An aspartate on a helix, set among hydrophobic side chains, marked this site on an SCP2 sterol-binding domain-containing protein from Bacillota. The binder was a nanobody, and both chains are numbered sequentially. Everything said here about binding, structures and outcomes alike, comes from prediction rather than measurement.

Target: MATAEELREALEDFVFRYREEPRLKVMNRDWDRVLHVAPTDLPEGHFTLRVKDGDVFLEDGAPENPDMVLRATSDLLTDLFFGDISPTEPYMKGDLRIEASEEDTMRLDVITLMIWGE

Starting nanobody: QVQLQESGGGLVQAGGSLRLSCAASGHISSNYLIGWFRQAPGKEREFVGAISLRVDTTSYADSVKDRFTISRDNAKNTVYLEMNNLKPEDTAVYYCAANRNGVFSIGLPEQYQYWGQGTQVTVSS

The two are predicted to dock like this:
Amino acid sequence: MATAEELREALEDFVFRYREEPRLKVMNRDWDRVLHVAPTDLPEGHFTLRVKDGDVFLEDGAPENPDMVLRATSDLLTDLFFGDISPTEPYMKGDLRIEASEEDTMRLDVITLMIWGE
Amino acid sequence: QVQLQESGGGLVQAGGSLRLSCAASGHISSNYLIGWFRQAPGKEREFVGAISLRVDTTSYADSVKDRFTISRDNAKNTVYLEMNNLKPEDTAVYYCAANRNGVFSIGLPEQYQYWGQGTQVTVSS
Repeated sequence: MATAEELREALEDFVFRYREEPRLKVMNRDWDRVLHVAPTDLPEGHFTLRVKDGDVFLEDGAPENPDMVLRATSDLLTDLFFGDISPTEPYMKGDLRIEASEEDTMRLDVITLMIWGE
Repeated sequence: QVQLQESGGGLVQAGGSLRLSCAASGHISSNYLIGWFRQAPGKEREFVGAISLRVDTTSYADSVKDRFTISRDNAKNTVYLEMNNLKPEDTAVYYCAANRNGVFSIGLPEQYQYWGQGTQVTVSS
């Protein structure tokens, strides 16, 4: 089980990698969204990733009105946000649950591929 | 590059069974995700199910869950879609598709780069 601090470190690394890719700011300029990072096994490890004006911000705690929710164990979320595993198999197994529209889910795929893709 | 060819389509009575094959040529590795899609006349292409070749994990659309099974034969480089308890609503052209990069939007056709030509399945009432 990852700690809240370990999950925060993964999310901070993700924010850093996001900001290293200038195409993401342009692509997401009109895509303001709130993402709830929701560990199933770590009550104090809930976080918010806020996309605004093409940039991304990490906030402590669960958001009141998320556009998207990622639900998984703290270990799985930590590995995902460090880019150490693909989301595909956890999603297919039901270990990762994604509560989002199809359009928002496709946007998350594009972001993931731009940061860690070939 | 990957080339895909579906086979095994045909006409079947409601309640019957049919097995489709997706034969792959070229360099298929364990990193591929193989998806099955179908398209009925006048409708958009619909996700049926997928298999990750890395670990044999499968996922299915709710409409076919518990009736359809995806499996593979590594020796023949072939993925199968076994369809049981077929209904007239299952009538469609069935396609297999491949994605090498992995995505969690596995149900979206836009995420797949390689497509077969399709095989017709017709379920009579």

That aspartate, target D109, accepted hydrogen bonds from the nanobody's CDR3, while CDR2 lay against target E89, M92 and K93. Each variant was built on the best design so far and compared with it.

## Variant 1

S105Y+I106V sent computed binding sharply down, leaving no reliable pose. In CDR3, S105 had hydrogen-bonded to target D109, and I106 had rested against target Y91 and M92. Tyrosine may have been too long for the serine's role, though the two changes could not be separated.

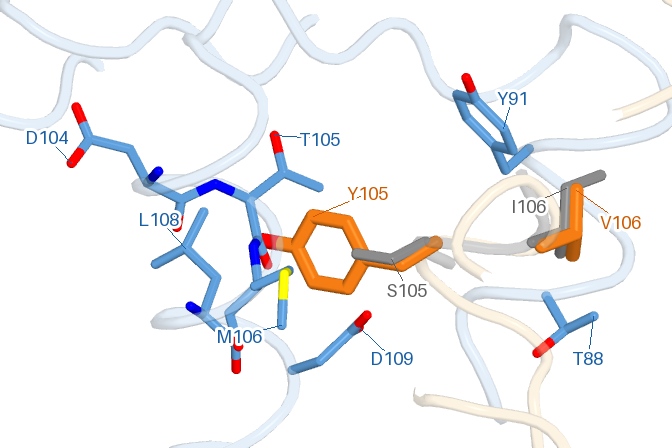
S105Y+I106V overlaid on the earlier pose near target Y91 and D109, with old side chains gray, new ones orange and target residues blue. Here and below, any dashes link polar atoms that lie close in one sampled model; some don't hold up in repeat predictions, and the text doesn't count them.

## Variant 2

L33M+F104D scored far below the start and could not be placed with confidence. L33, in CDR1, had touched target T88 and M92, while F104, in CDR3, had nestled among target P87, Y91, I98, T105, L108 and D109. An aspartate there would probably bury a negative charge beside another.

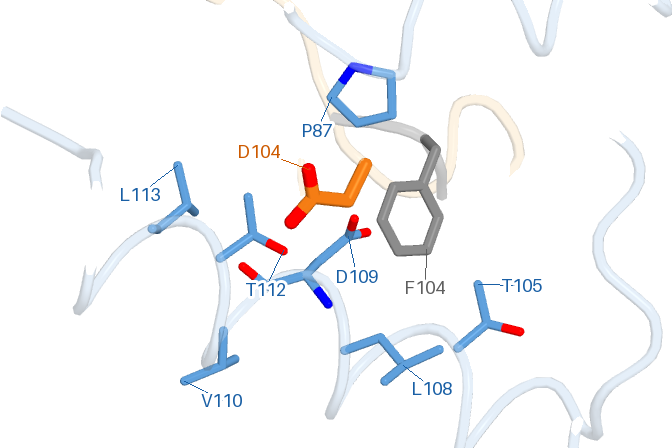
F104D overlaid on the earlier pose, with target P87, L108 and D109.

## Variant 3

With I51L+T57S, both in CDR2, the modelled interface deteriorated greatly and the pose became uncertain. I51 had only grazed target M92, but T57 had packed against target M92 and K93, contacts that may have needed its methyl group.

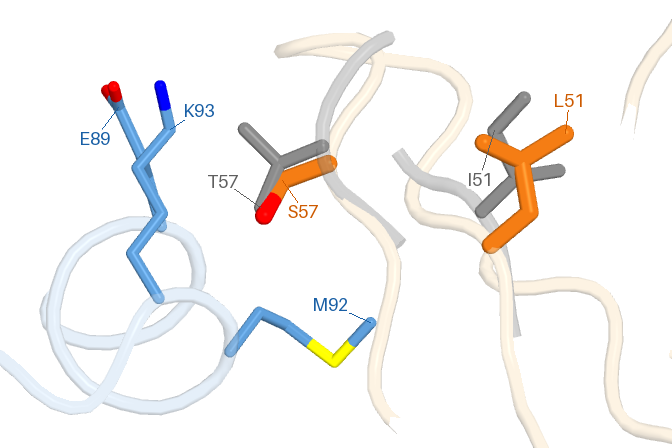
I51L+T57S near target E89, M92 and K93.

## Variant 4

N101H alone lowered computed binding. The CDR3 asparagine had leaned on target L113, and no dependable pose emerged to show what the larger ring did instead.

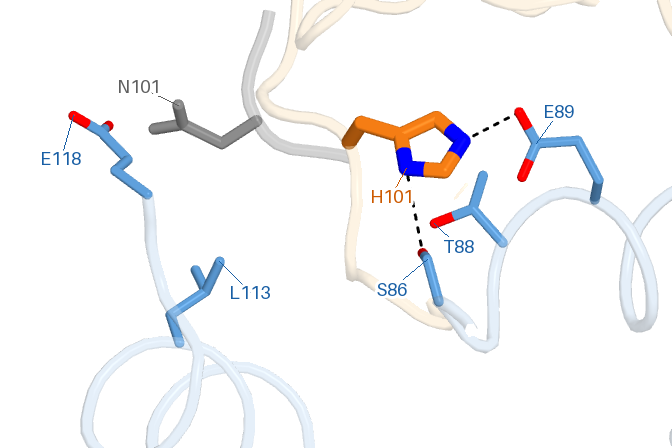
N101H near target T88, L113 and E118.

## Variant 5

N101Q+F104K scored far below the start, again without a convincing pose. Glutamine lengthened the side chain facing target L113, but the likelier problem was lysine's charge in the largely hydrophobic pocket that had held F104.

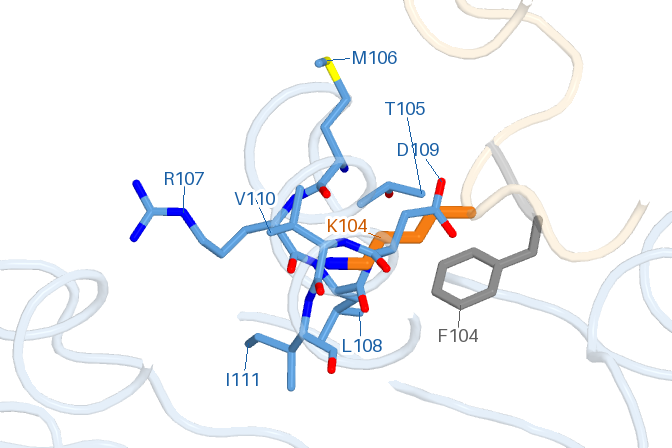
F104K overlaid on the earlier pose, with target T105, L108 and D109.

## Variant 6

V103I+L108F improved the modelled interface and became the best design so far. In CDR3, I103 traded valine's contact with target D109 and backbone hydrogen bond to target T88 for packing against target P87, T112 and L113. Nanobody F108 kept leucine's contacts with target E102 and M106 and added target T105.

Wider nonpolar coverage plausibly outweighed the loss of the bonds from nanobody S52 and R54 to target E89, and the approach of nanobody E110 to the like-charged target E102. Neither change was tested alone.

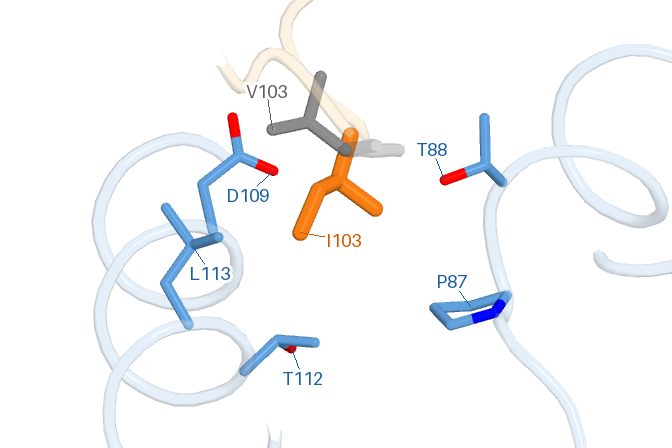
V103I among target P87, T112 and L113.

## Variant 7

Computed binding fell steeply with A50S+T57S, and no trustworthy pose remained. In CDR2, A50 had hardly reached target M92, whereas T57 now touched target E89, M92 and K93. This second setback involving T57S again suggested a role for the methyl group, without isolating it.

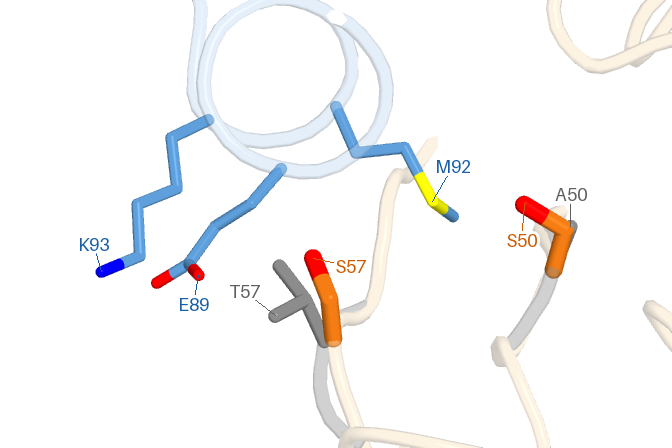
A50S+T57S overlaid on the earlier pose, with target E89, M92 and K93.

## Variant 8

F104K+F108Y scored far below the best design so far, with no settled pose. Tyrosine added a hydroxyl to the ring lying on target E102, T105 and M106. Lysine again replaced the ring beside target Y91, I98 and L108, and was probably the costlier change.

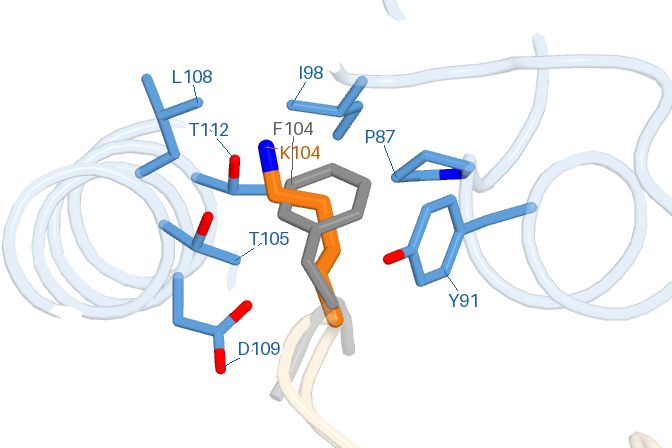
F104K overlaid on the earlier pose, with target Y91, I98, L108 and D109.

## Variant 9

I106Y raised computed binding greatly and was carried forward. The isoleucine had by now touched only target Y91, whereas tyrosine reached both target Y91 and M92. Nanobody S52 regained its hydrogen bond and R54 its salt bridge to target E89, although F104 lost a backbone bond to target Y91. The broad ring may have filled the space better and steadied CDR2.

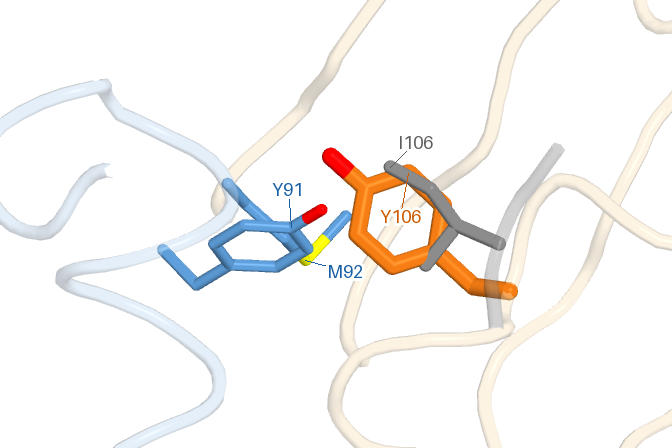
I106Y against target Y91 and M92.

## Variant 10

The modelled interface deteriorated with V55S+N101H. In CDR2, S55 added a hydrogen bond to target E89, which valine had only touched, and H101 stayed on target L113. However, nanobody S52 lost contact with target M92, and S105 with target M106. An extra hydrogen bond did not ensure a gain.

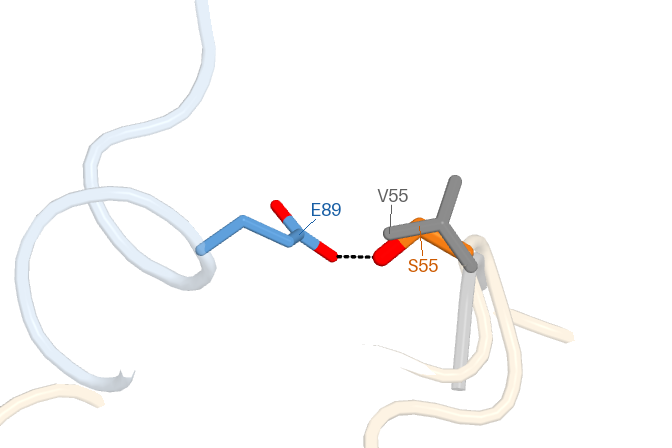
V55S beside target E89.

## Variant 11

N101H+Q111R drove computed binding far down. Both positions kept their partners, H101 on target L113 and R111, in CDR3, on target M106. Nanobody I103 gained contacts with target T88 and D109 but left target T112 and L113, suggesting an unfavorable shift of the loop.

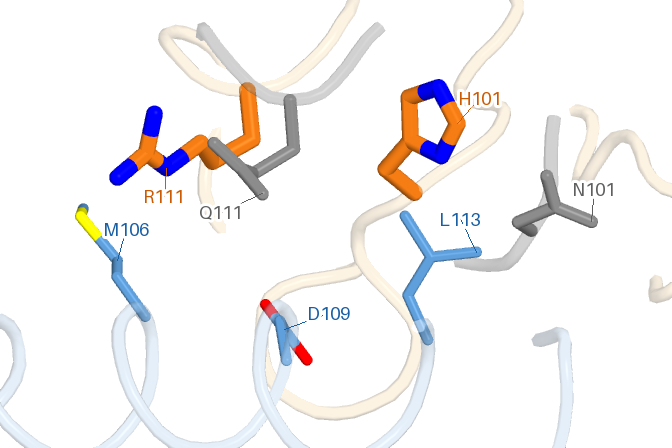
N101H+Q111R with target M106, D109 and L113.

## Variant 12

L33I+N101H scored below the best design so far. I33 kept neither of leucine's contacts with target T88 and M92, perhaps because it branches closer to the backbone. H101 only brushed target D109 and L113, and nanobody S52 and R54 lost their bonds to target E89.

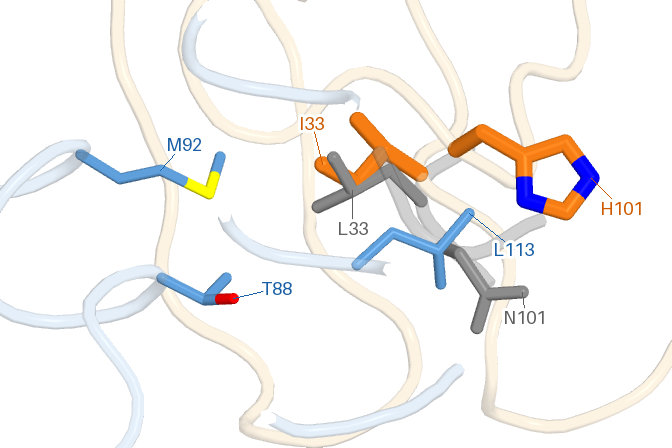
L33I+N101H with target T88, M92 and L113.

## Variant 13

R100K+Q111R left computed binding about level and was not kept. Neither residue at CDR3 position 100 made lasting contact. R111 retained glutamine's packing on target M106 and added a salt bridge to target D109, a gain possibly cancelled by nanobody S52 and R54 losing their bonds to target E89.

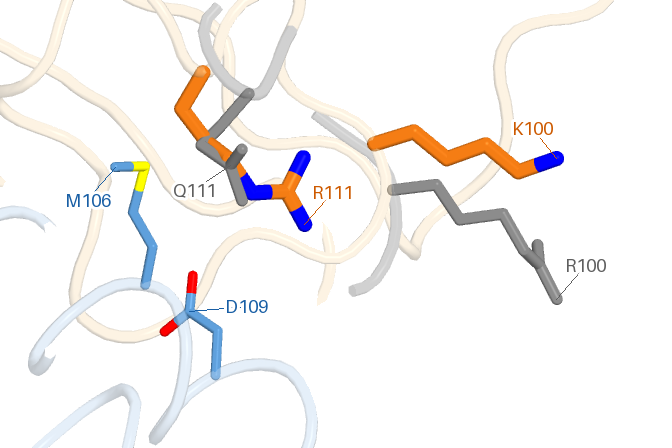
R100K+Q111R with target M106 and D109.

## Variant 14

With N101H+S105T, the modelled interface deteriorated severely. H101 scarcely reached target L113. The new threonine packed against target T105, M106 and D109 and kept the side-chain hydrogen bond to D109, but lost serine's backbone bond to it. Its methyl group may have crowded the helix.

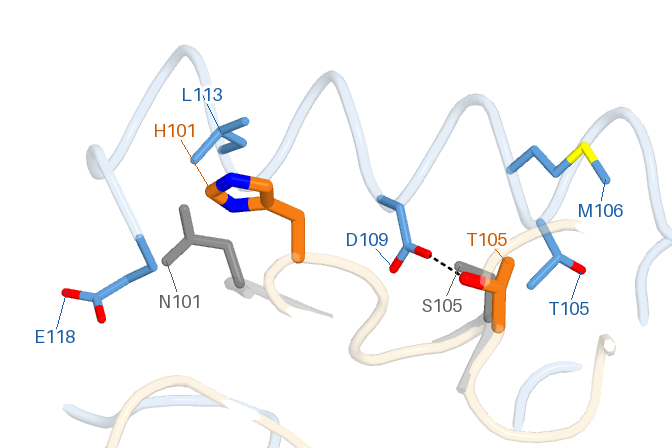
N101H+S105T with target T105, M106, D109 and L113.

## Variant 15

Computed binding went down with V55S+Q111R. S55 gained a hydrogen bond to target E89 and R111 a salt bridge to target D109, yet nanobody S52 no longer packed on target E89 or M92. As in variant 10, removing valine may have loosened CDR2.

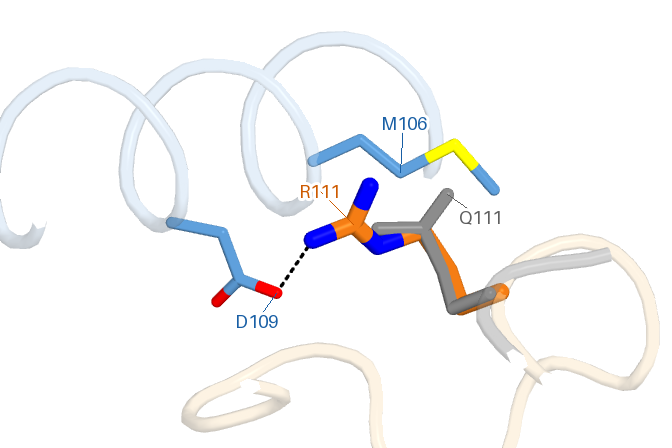
Q111R near target M106 and D109.

## Variant 16

S105T+Q111R scored far below the best design so far. Threonine again forfeited the backbone bond to target D109, R111 touched target M106 without forming a salt bridge, and nanobody F108 slipped off target T105. The repeated loss suggested that serine fitted this spot better.

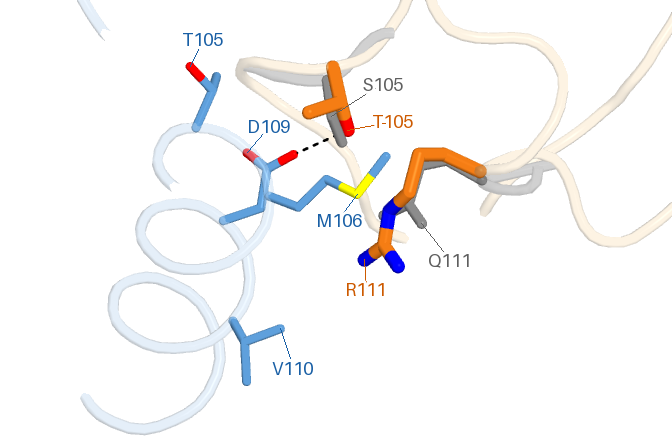
S105T+Q111R with target T105, M106 and D109.

## Variant 17

N101H, on its own again, cut computed binding sharply. Histidine still touched target L113, and nanobody S105 lost its packing on target M106, but R54 gained a salt bridge to target E118 and I103 a backbone bond to target D109. These contacts did not explain so large a drop.

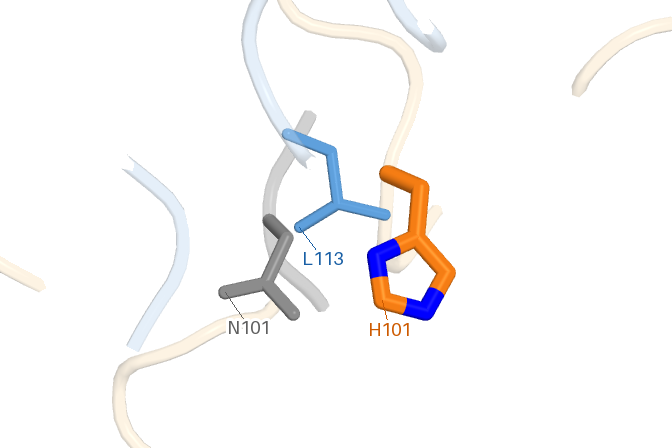
N101H beside target L113.

## Variant 18

G102L+Q111R improved the modelled interface and was kept. In CDR3, L102 only skimmed target T88, as glycine had, and D109. R111 stayed on target M106 and formed a salt bridge to target D109, which nanobody I103 now also packed against and bonded through its backbone. Leucine may have restricted the loop's flexibility, but neither change was isolated.

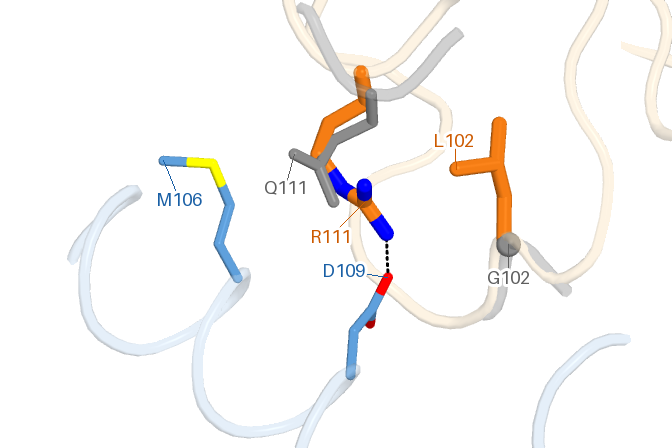
G102L+Q111R with target M106 and D109.

## What the predictions favor

Variant 18, combining G102L+V103I+I106Y+L108F+Q111R, was the best design overall, with a confidently modelled interface and computed binding far above the start.

Final nanobody: QVQLQESGGGLVQAGGSLRLSCAASGHISSNYLIGWFRQAPGKEREFVGAISLRVDTTSYADSVKDRFTISRDNAKNTVYLEMNNLKPEDTAVYYCAANRNLIFSYGFPERYQYWGQGTQVTVSS

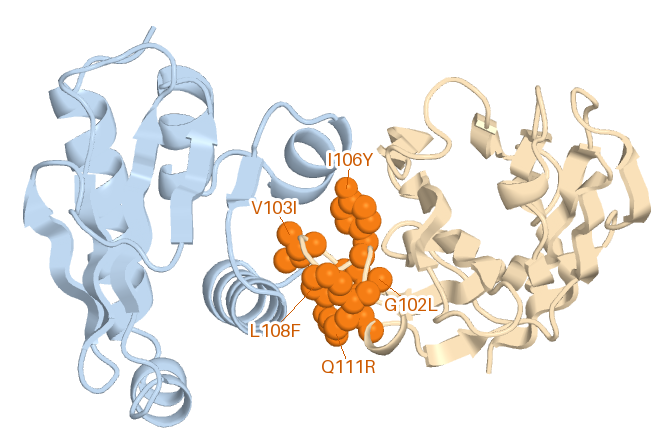
The final complex, with the target pale blue, the nanobody pale orange and side chains that differ from the start as orange spheres.

The predictions favored a CDR3 that surrounded target D109 with hydrogen bonds, from the backbone at 103 to 105 and from a small serine at 105. Arginine at 111 could add a salt bridge, though it accompanied a gain only with L102.

Around that polar center, the models preferred large hydrophobic or aromatic side chains. Nanobody F104 filled the pocket at target P87, Y91, I98 and L108, and I103 reached target T112 and L113. Nanobody Y106, the clearest single gain, covered target Y91 and M92, while F108 lay over target E102, T105 and M106. On the other flank, nanobody S52 and R54 bonded to target E89, with L33, V55 and T57 packing nearby.

The clearest change to avoid was histidine at nanobody 101, which lowered computed binding even alone. Charge at 104, tyrosine or threonine at 105, serine at 55 or 57, and methionine or isoleucine at 33 also appeared only in variants that scored lower, though always alongside another change.